Designing a nanobody against an EthD domain protein

The target is an EthD domain-containing protein from the fungal family Herpotrichiellaceae. Its site combines a helical face, rich in nonpolar side chains, with neighboring strands and a scattering of charges.

Target sequence: MHTTFAFLVKQPHLSTQEFITYYETKHIPMINRLAGPENQPLVYKRRYTHRDDPAFVFVTASVDASGAPVSTTTGSHGDDGATAHGSKVEAHPGNIDFDVMTEIGFADKEGKARWLAALYQGENAKLVMEDEARFIWRERTRAVVVEEFVSFG

Starting nanobody: QVQLQESGGGLVQAGGSLRLSCAASGRTSDDYAIGWFRKAPGKEREFVAAIFLDVGVAYYADSVKGRFAFSRDNAKNTVYLQMNSLKPEDTAVYYCVAANYFFMASEDEKDWKYWGQGTQVTVSS

Backbone model:
């Protein structure tokens, strides 16, 4: 399995719902069409953070080495759950700095190569770039190839 | 950070060939794209070509398609740009560039974080 994650940030003028609607109903179908049925990924999942909605964002209270409250870090691991009496850390919903995590998985690197070659042939690369600019803040987008470990899956 | 070193520029007659090299050092991984921009006198920088390192997929500006091609030395962290059928209008300083890229083509110079110092290519008529 060869898996890539992309972390996309919506254009500032879009609401979260406008962003989701465009990605799901316009951009994804265009990508699938340009890639063609023989070159589809095995996994093509979008996980939206809804970072503007407090119901979707968790923060963990933290203190510094002096015991003073600090800004919360979203996505912290290994939190011991301790909260000093009388100390509070304000929630920071904006600590999550992307609007969607897109997972794209292939059986191997050759599958990814065919998918990318289809997307970048002819005029396709220009079409992809122009469409991305309509809803994605490209300058803030990041991607990483990951090594995956699974327990009981 | 990534450091890039170009080589292989020079003077060639129209119709000739050159091979540019870009050696990457520092923090490099398979999730980088390596590319080339060029700057001709009196013109703005323009995109030439790029390759995704992890899969070897390349894309090219229309003006160089069919004439320029990437290759890679897997034993070295080096990519090559083979430039064939060179024309006087290919005369420029060529810059190797790098960025962390997947799934997003870019011909915009602001999307490329790392830049080499440039190598001169001169094509005489």
């Amino acid at each position: 399995m060869h898996t890539t994650f992309a972390f996309l940030v919506k254009q500032p003028h879009l609401s979260t719902q406008e962003f989701i609607t465009y990605y799901e109903t316009k951009h994804i179908p265009m990508i699938n069409r340009l890639a063609g049925p023989e070159n589809q990924p095995l996994v093509y999942k979008r996980r939206y953070t809804h970072r503007d909605d407090p119901a979707f964002v968790f923060v963990t209270a933290s203190v510094d080495a002096s015991g003073a409250p600090v800004s919360t870090t979203t996505g912290s691991h290994g939190d011991d759950g301790a909260t000093a009496h009388g100390s509070k850390v304000e929630a920071h919903p904006g600590n999550i700095d992307f609007d969607v995590m897109t997972e794209i998985g292939f059986a191997d690197k050759e599958g990814k190569a065919r998918w990318l070659a289809a997307l970048y042939q002819g005029e396709n690369a220009k079409l992809v770039m122009e469409d991305e600019a309509r809803f994605i803040w490209r300058e803030r987008t990041r991607a990483v190839v990951v090594e995956e470990f699974v327990s009981f899956g | 950070q990534v450091q890039l070193q170009e080589s292989g520029g020079g003077l060639v007659q129209a119709g000739g060939s050159l091979r540019l090299s870009c050696a990457a050092s520092g923090r490099t991984s398979d999730d980088y794209a390596i590319g080339w921009f060029r700057k001709a006198p009196g013109k703005e920088r323009e995109f030439v070509a790029a390759i995704f390192l992890d899969v070897g997929v390349a894309y090219y500006a229309d003006s160089v398609k069919g004439r320029f091609a990437f290759s890679r030395d897997n034993a070295k962290n080096t990519v090559y740009l083979q430039m064939n059928s060179l024309k006087p209008e290919d005369t420029a300083v060529y810059y190797c560039v790098a960025a962390n890229y997947f799934f997003m083509a870019s011909e915009d110079e602001k999307d490329w974080k790392y830049w080499g110092q440039g190598t001169q290519v001169t094509v005489s008529s």

Both chains are numbered sequentially, with no antibody numbering scheme. All structures and binding effects here are computed, and none has been tested by experiment.

At the start, the binder's CDR2 rests on the helix carrying target K112, A113, L116 and Y120, while CDR3 reaches the strands and target R138. Each trial edits the current lead, initially the starting design.

Trial 1 is Y101S in CDR3, where the tyrosine only grazes target R138. The swap is predicted to leave an equally good binder. Serine makes no steady contact, so the ring probably contributes little, and the edit is not kept.

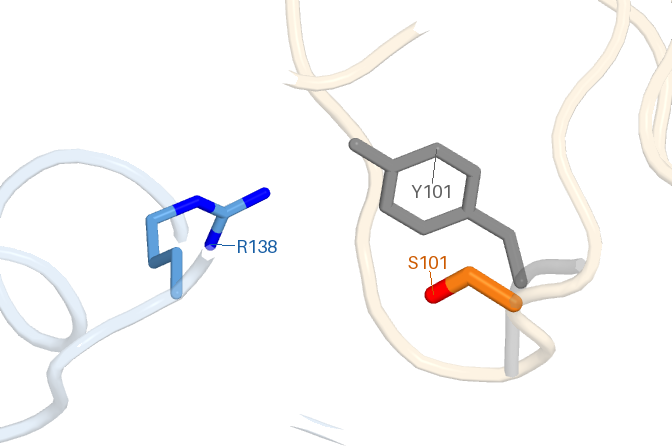
Y101S beside target R138, with the old side chain gray, the new one orange and target residues blue. Dashes in these pictures mark polar contacts in a single prediction; a bond that most other predictions lack is treated as absent in the text.

Trial 2 is F103W. This CDR3 phenylalanine packs against target T4, I104, K112, W115 and L116. The modeled hold stays about as it was, and the lead stands. Tryptophan trades K112 and L116 for target A6 and a backbone hydrogen bond to Y120, apparently an even exchange.

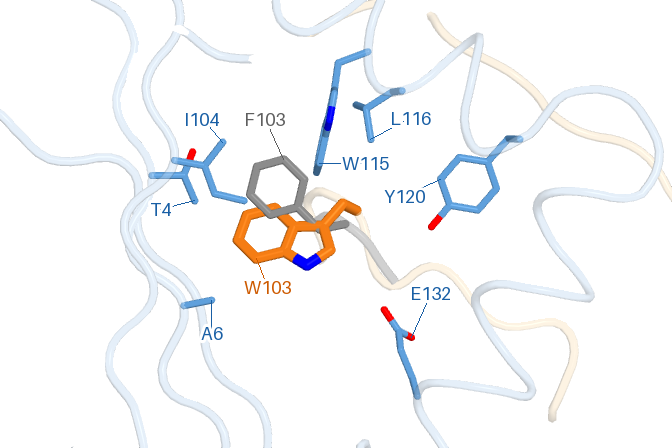
F103W among target T4, A6, I104, W115, L116 and Y120.

Trial 3 is V55S in CDR2, where valine lies against target K112 and A113. The edit is predicted to reduce affinity and is dropped. No reliable pose emerges, but a small polar side chain plausibly covers this stretch of helix less well.

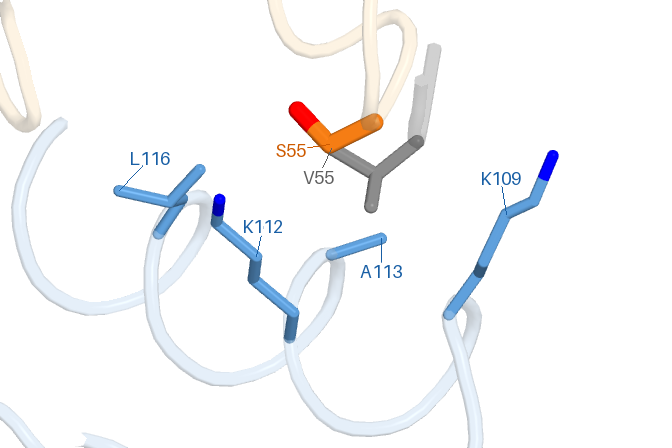
V55S with target K109, K112, A113 and L116.

Trial 4 is F52I+Y59T+N100D+A105N. Binder F52, Y59 and A105 all pack on target Y120, F52 also meets L116, A105 hydrogen-bonds through its backbone to Y120 and R138, and N100 brushes A143. The set is predicted to give a much weaker binder and is discarded. The pose is uncertain. Altering three partners of Y120 at once may be responsible, though no edit can be singled out.

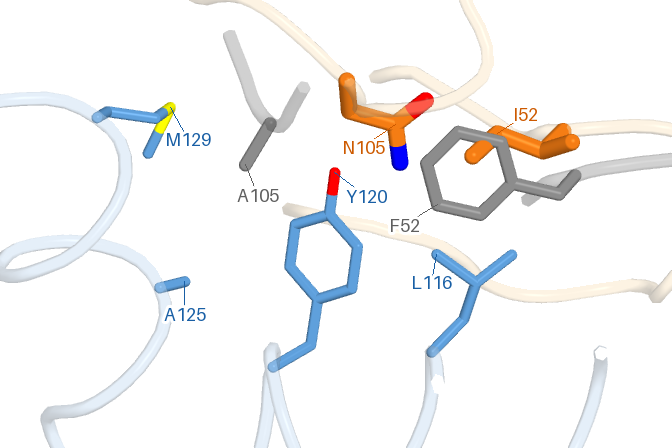
A105N and F52I with target L116, Y120, A125 and M129.

Trial 5 is E107N, at a CDR3 glutamate resting on target M129. The predicted hold becomes tighter, and this design becomes the current lead. Asparagine also packs on M129, so the contacts do not explain the gain, although a neutral amide may be easier to place beside methionine than a charge.

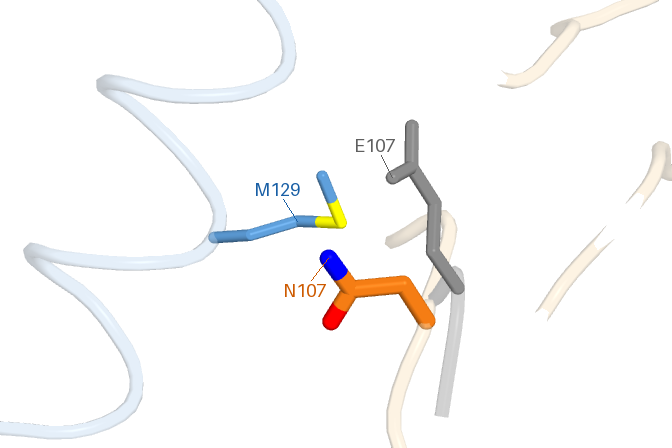
E107N beside target M129.

Trial 6 is S106D. This CDR3 serine lightly touches target M129 and R138. The edit is computed to reduce affinity sharply and is rejected. With no dependable pose, the cause is unclear, but a nearby arginine does not guarantee that an acid will fit.

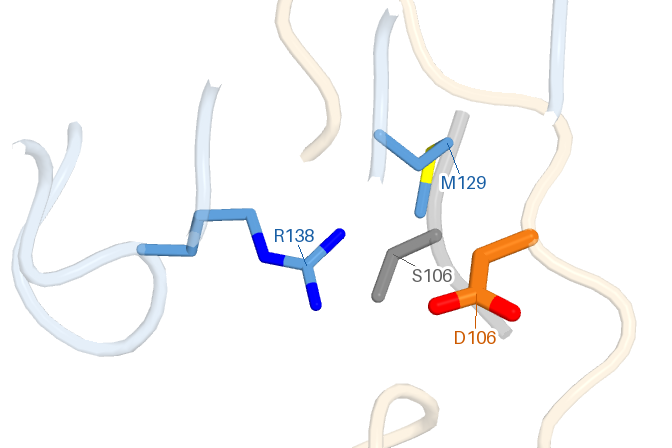
S106D with target M129 and R138.

Trial 7 is Y101S+D108R, at two CDR3 residues with no steady target contact in the current lead. The pair is predicted to make a stronger binder, and both edits are carried forward. S101 remains free, while R108 forms a salt bridge with target E139 despite lying near the like charge of R138. Since Y101S alone was neutral earlier, the new bridge is the likelier cause.

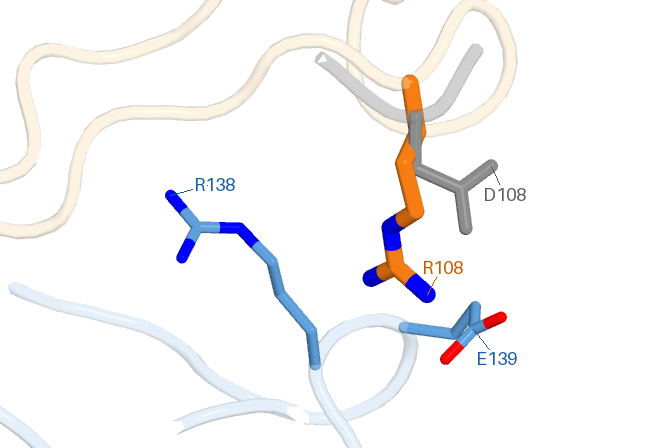
D108R with target R138 and E139.

Trial 8 is A105I. The CDR3 alanine packs on target Y120 and makes backbone hydrogen bonds to Y120 and R138. The modeled hold tightens, and the edit joins the lead. Isoleucine keeps the Y120 packing and the R138 bond, and binder Y59 gains contact with target A125. A larger hydrocarbon side chain probably covers the tyrosine ring more fully.

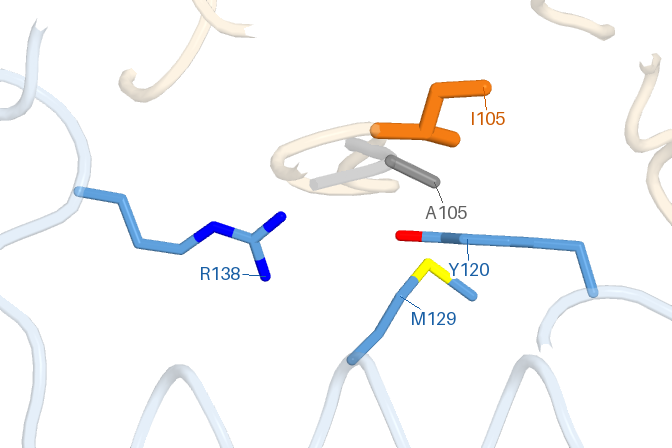
A105I with target Y120, M129 and R138.

Trial 9 is D31S in CDR1, where aspartate lies against target V145. The edit is predicted to be about neutral for affinity and is not kept. Serine loses that contact, which suggests it is worth little.

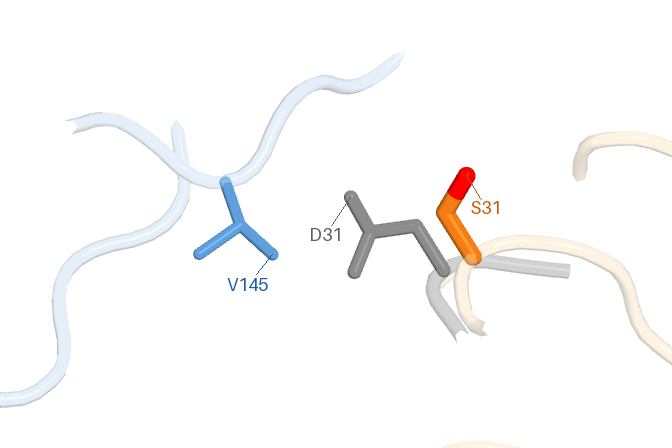
D31S beside target V145.

Trial 10 is S106R, again at the serine that skims target M129 and R138. The swap is expected to leave a far weaker binder, so serine stays. Arginine only grazes R138, while binder Y59 loses target M129 and binder D111 loses its packing on R138. With both charges faring badly, this position seems to need a small, neutral residue.

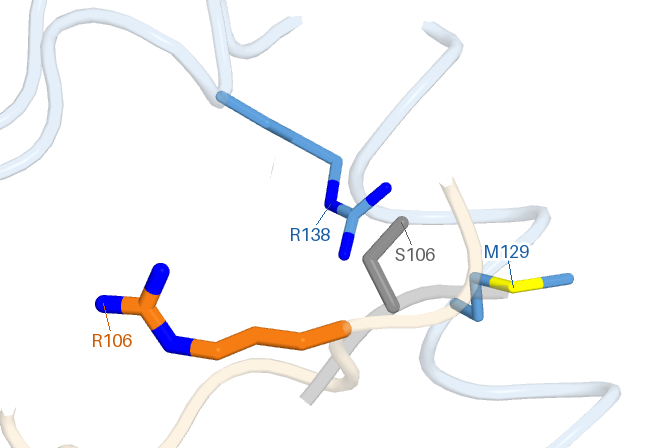
S106R with target M129 and R138.

Trial 11 is D54S+Y59V+F103W+S106T. Binder D54 forms a salt bridge with target K112, and Y59 spans Y120, A125 and M129. Binder F103 packs on target A6, I104 and W115, while S106 has only its light contacts. The predicted hold is much looser, and the set is dropped. The bridge disappears, V59 reaches only Y120, and W103 loses W115, though T106 packs on R138. The CDR2 losses are plausible causes, but neither is tested alone.

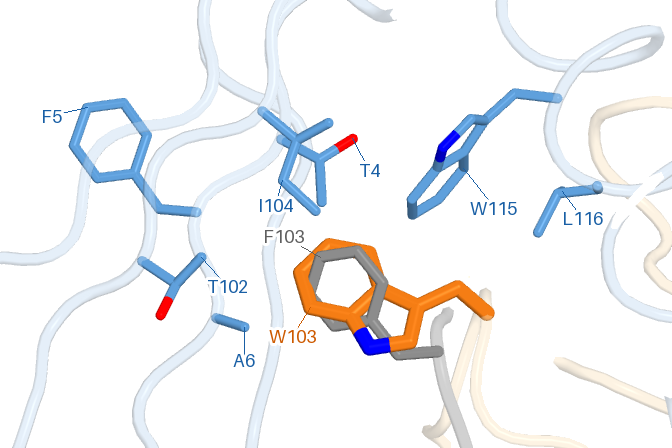
F103W with target T4, A6, I104, W115 and L116.

Trial 12 is F102A, at a CDR3 ring packed on target T4 and A143. The edit is predicted to enhance affinity and enters the lead. Alanine makes a backbone hydrogen bond to target K112, binder D54 gains packing on that lysine, and binder D30 forms a salt bridge with K109. Removing bulk probably lets the loops settle closer.

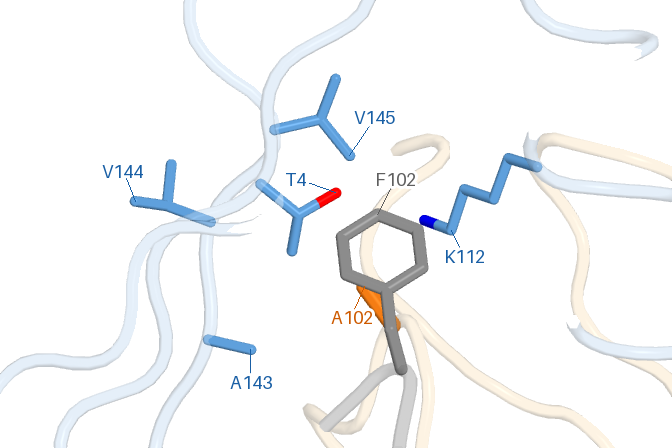
F102A with target T4, K112, A143, V144 and V145.

Trial 13 is D30G+M104V. Binder D30 pairs with target K109, and binder M104 reaches L8, E132 and T141. The pair is predicted to give a weaker binder and is not kept. Glycine gives up the salt bridge, and the shorter valine retains only E132. Either loss could account for the result.

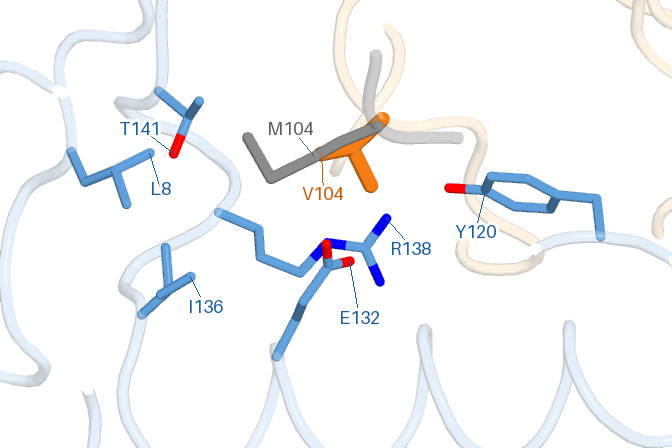
M104V with target L8, E132, R138 and T141.

Trial 14 is D31Y+D54S+F103Y+I105V. Binder D31 touches target V144, D54 bonds to H2 and K112, F103 packs on T4, A6, I104 and W115, and I105 rests on Y120. The modeled hold is far looser, and the lead is unchanged. The pose shifts, leaving the four new residues with glancing contacts at most. Blame cannot be assigned, though this is the second poor result involving D54S.

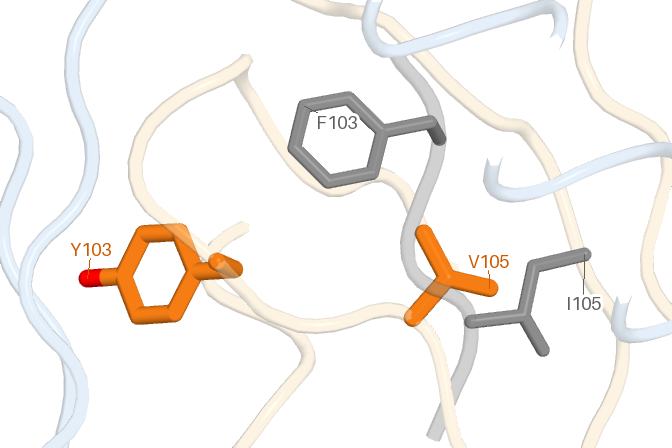
F103Y and I105V, with the earlier binder superimposed on the new pose and no target residues drawn.

Trial 15 is D31S+A33T+F103S+K113D. Binder D31 and F103 have the contacts just described, while binder A33 in CDR1 and K113 in CDR3 have no steady partner. The set is predicted to enhance affinity, and all four edits are kept. Binder D113 forms a salt bridge with target R142, S31 hydrogen-bonds to the V145 backbone, T33 stays free, and S103 only brushes its surroundings. Binder N100 and A102 now make backbone-to-backbone hydrogen bonds with target A143. This strand pairing and the new bridge may outweigh the lost ring, but the credit cannot be divided among the edits.

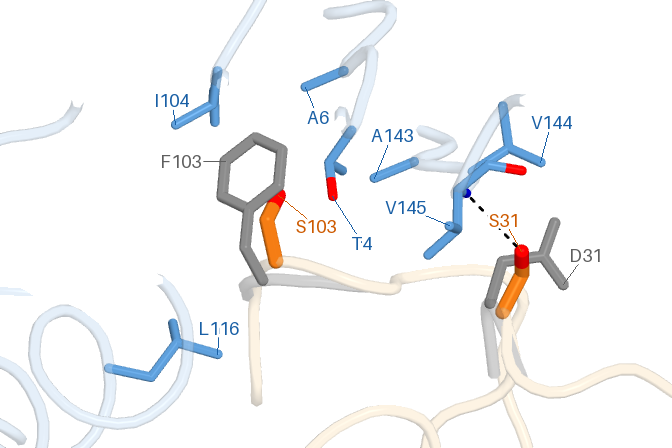
F103S and D31S with target T4, A6, I104, L116, A143, V144 and V145.

Trial 16 is V55T, at the valine now packed on target K109, K112 and A113. The swap is predicted to leave a weaker binder and is dropped. Threonine touches K112, A113 and L116, while binder V57 loses target A117 and binder D62 loses its salt bridge with K126. Threonine has nearly valine's shape, so together with V55S this suggests that a hydroxyl is unwelcome here.

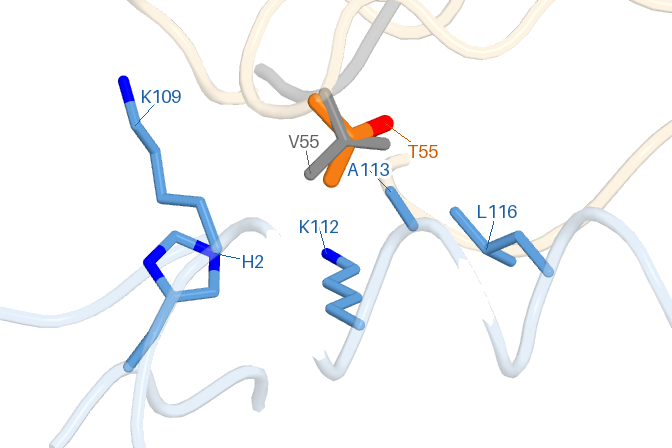
V55T with target K109, K112, A113 and L116.

Trial 17 is A102I. The alanine packs on target A143 and V144 and makes backbone hydrogen bonds to K112 and A143. The predicted hold becomes much looser, so alanine stays. Isoleucine reaches T4 and V145 but loses the A143 bond, and binder S31 loses both its strand contacts. Like phenylalanine before it, this larger side chain probably holds the loop away from the strand.

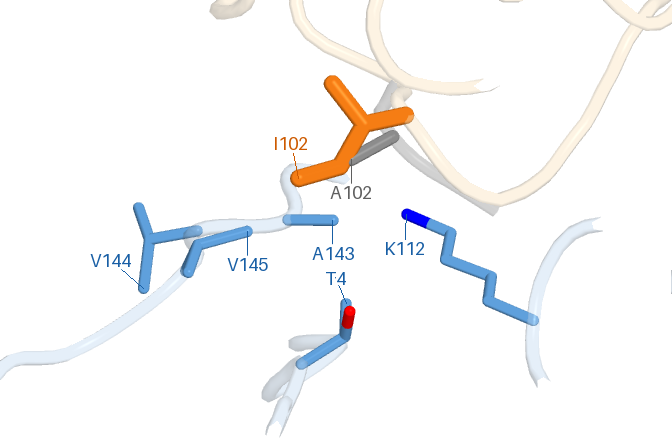
A102I with target T4, K112, A143, V144 and V145.

The best design overall comes from trial 15 and carries D31S+A33T+Y101S+F102A+F103S+A105I+E107N+D108R+K113D. It has a confidently modeled interface and is predicted to bind far better than the start.

Final nanobody: QVQLQESGGGLVQAGGSLRLSCAASGRTSDSYTIGWFRKAPGKEREFVAAIFLDVGVAYYADSVKGRFAFSRDNAKNTVYLQMNSLKPEDTAVYYCVAANSASMISNREKDWDYWGQGTQVTVSS

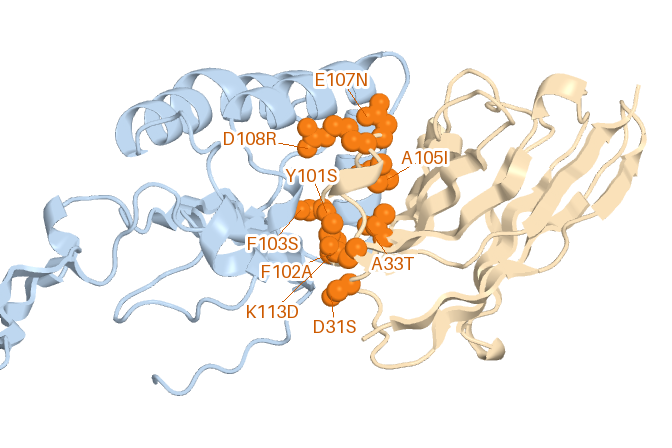
The whole final complex, with the target pale blue, the binder pale orange and side chains that differ from the start as orange spheres.

On the target's helical face, the predictions favor nonpolar cover: binder F52, Y59 and I105 around Y120, with V55 and V57 along the helix from K109 to A117. Along the target strand from A143 to V145, they favor a close backbone approach, with a small residue at binder 102 and S31 alongside. Binder 103 need not be aromatic, at least with its accompanying edits. The preferred design also keeps a long methionine at 104 and a neutral asparagine at 107, beside target M129.

Around these contacts, the models favor complementary charges: binder D54 with target K112, D62 with K126, R108 and K110 with E139, and D113 with R142. They disfavor a hydroxyl at binder 55, bulk at 102 and either charge at 106. Shrinking F52, D54, Y59 or M104 also looks risky, although that evidence comes only from combined edits.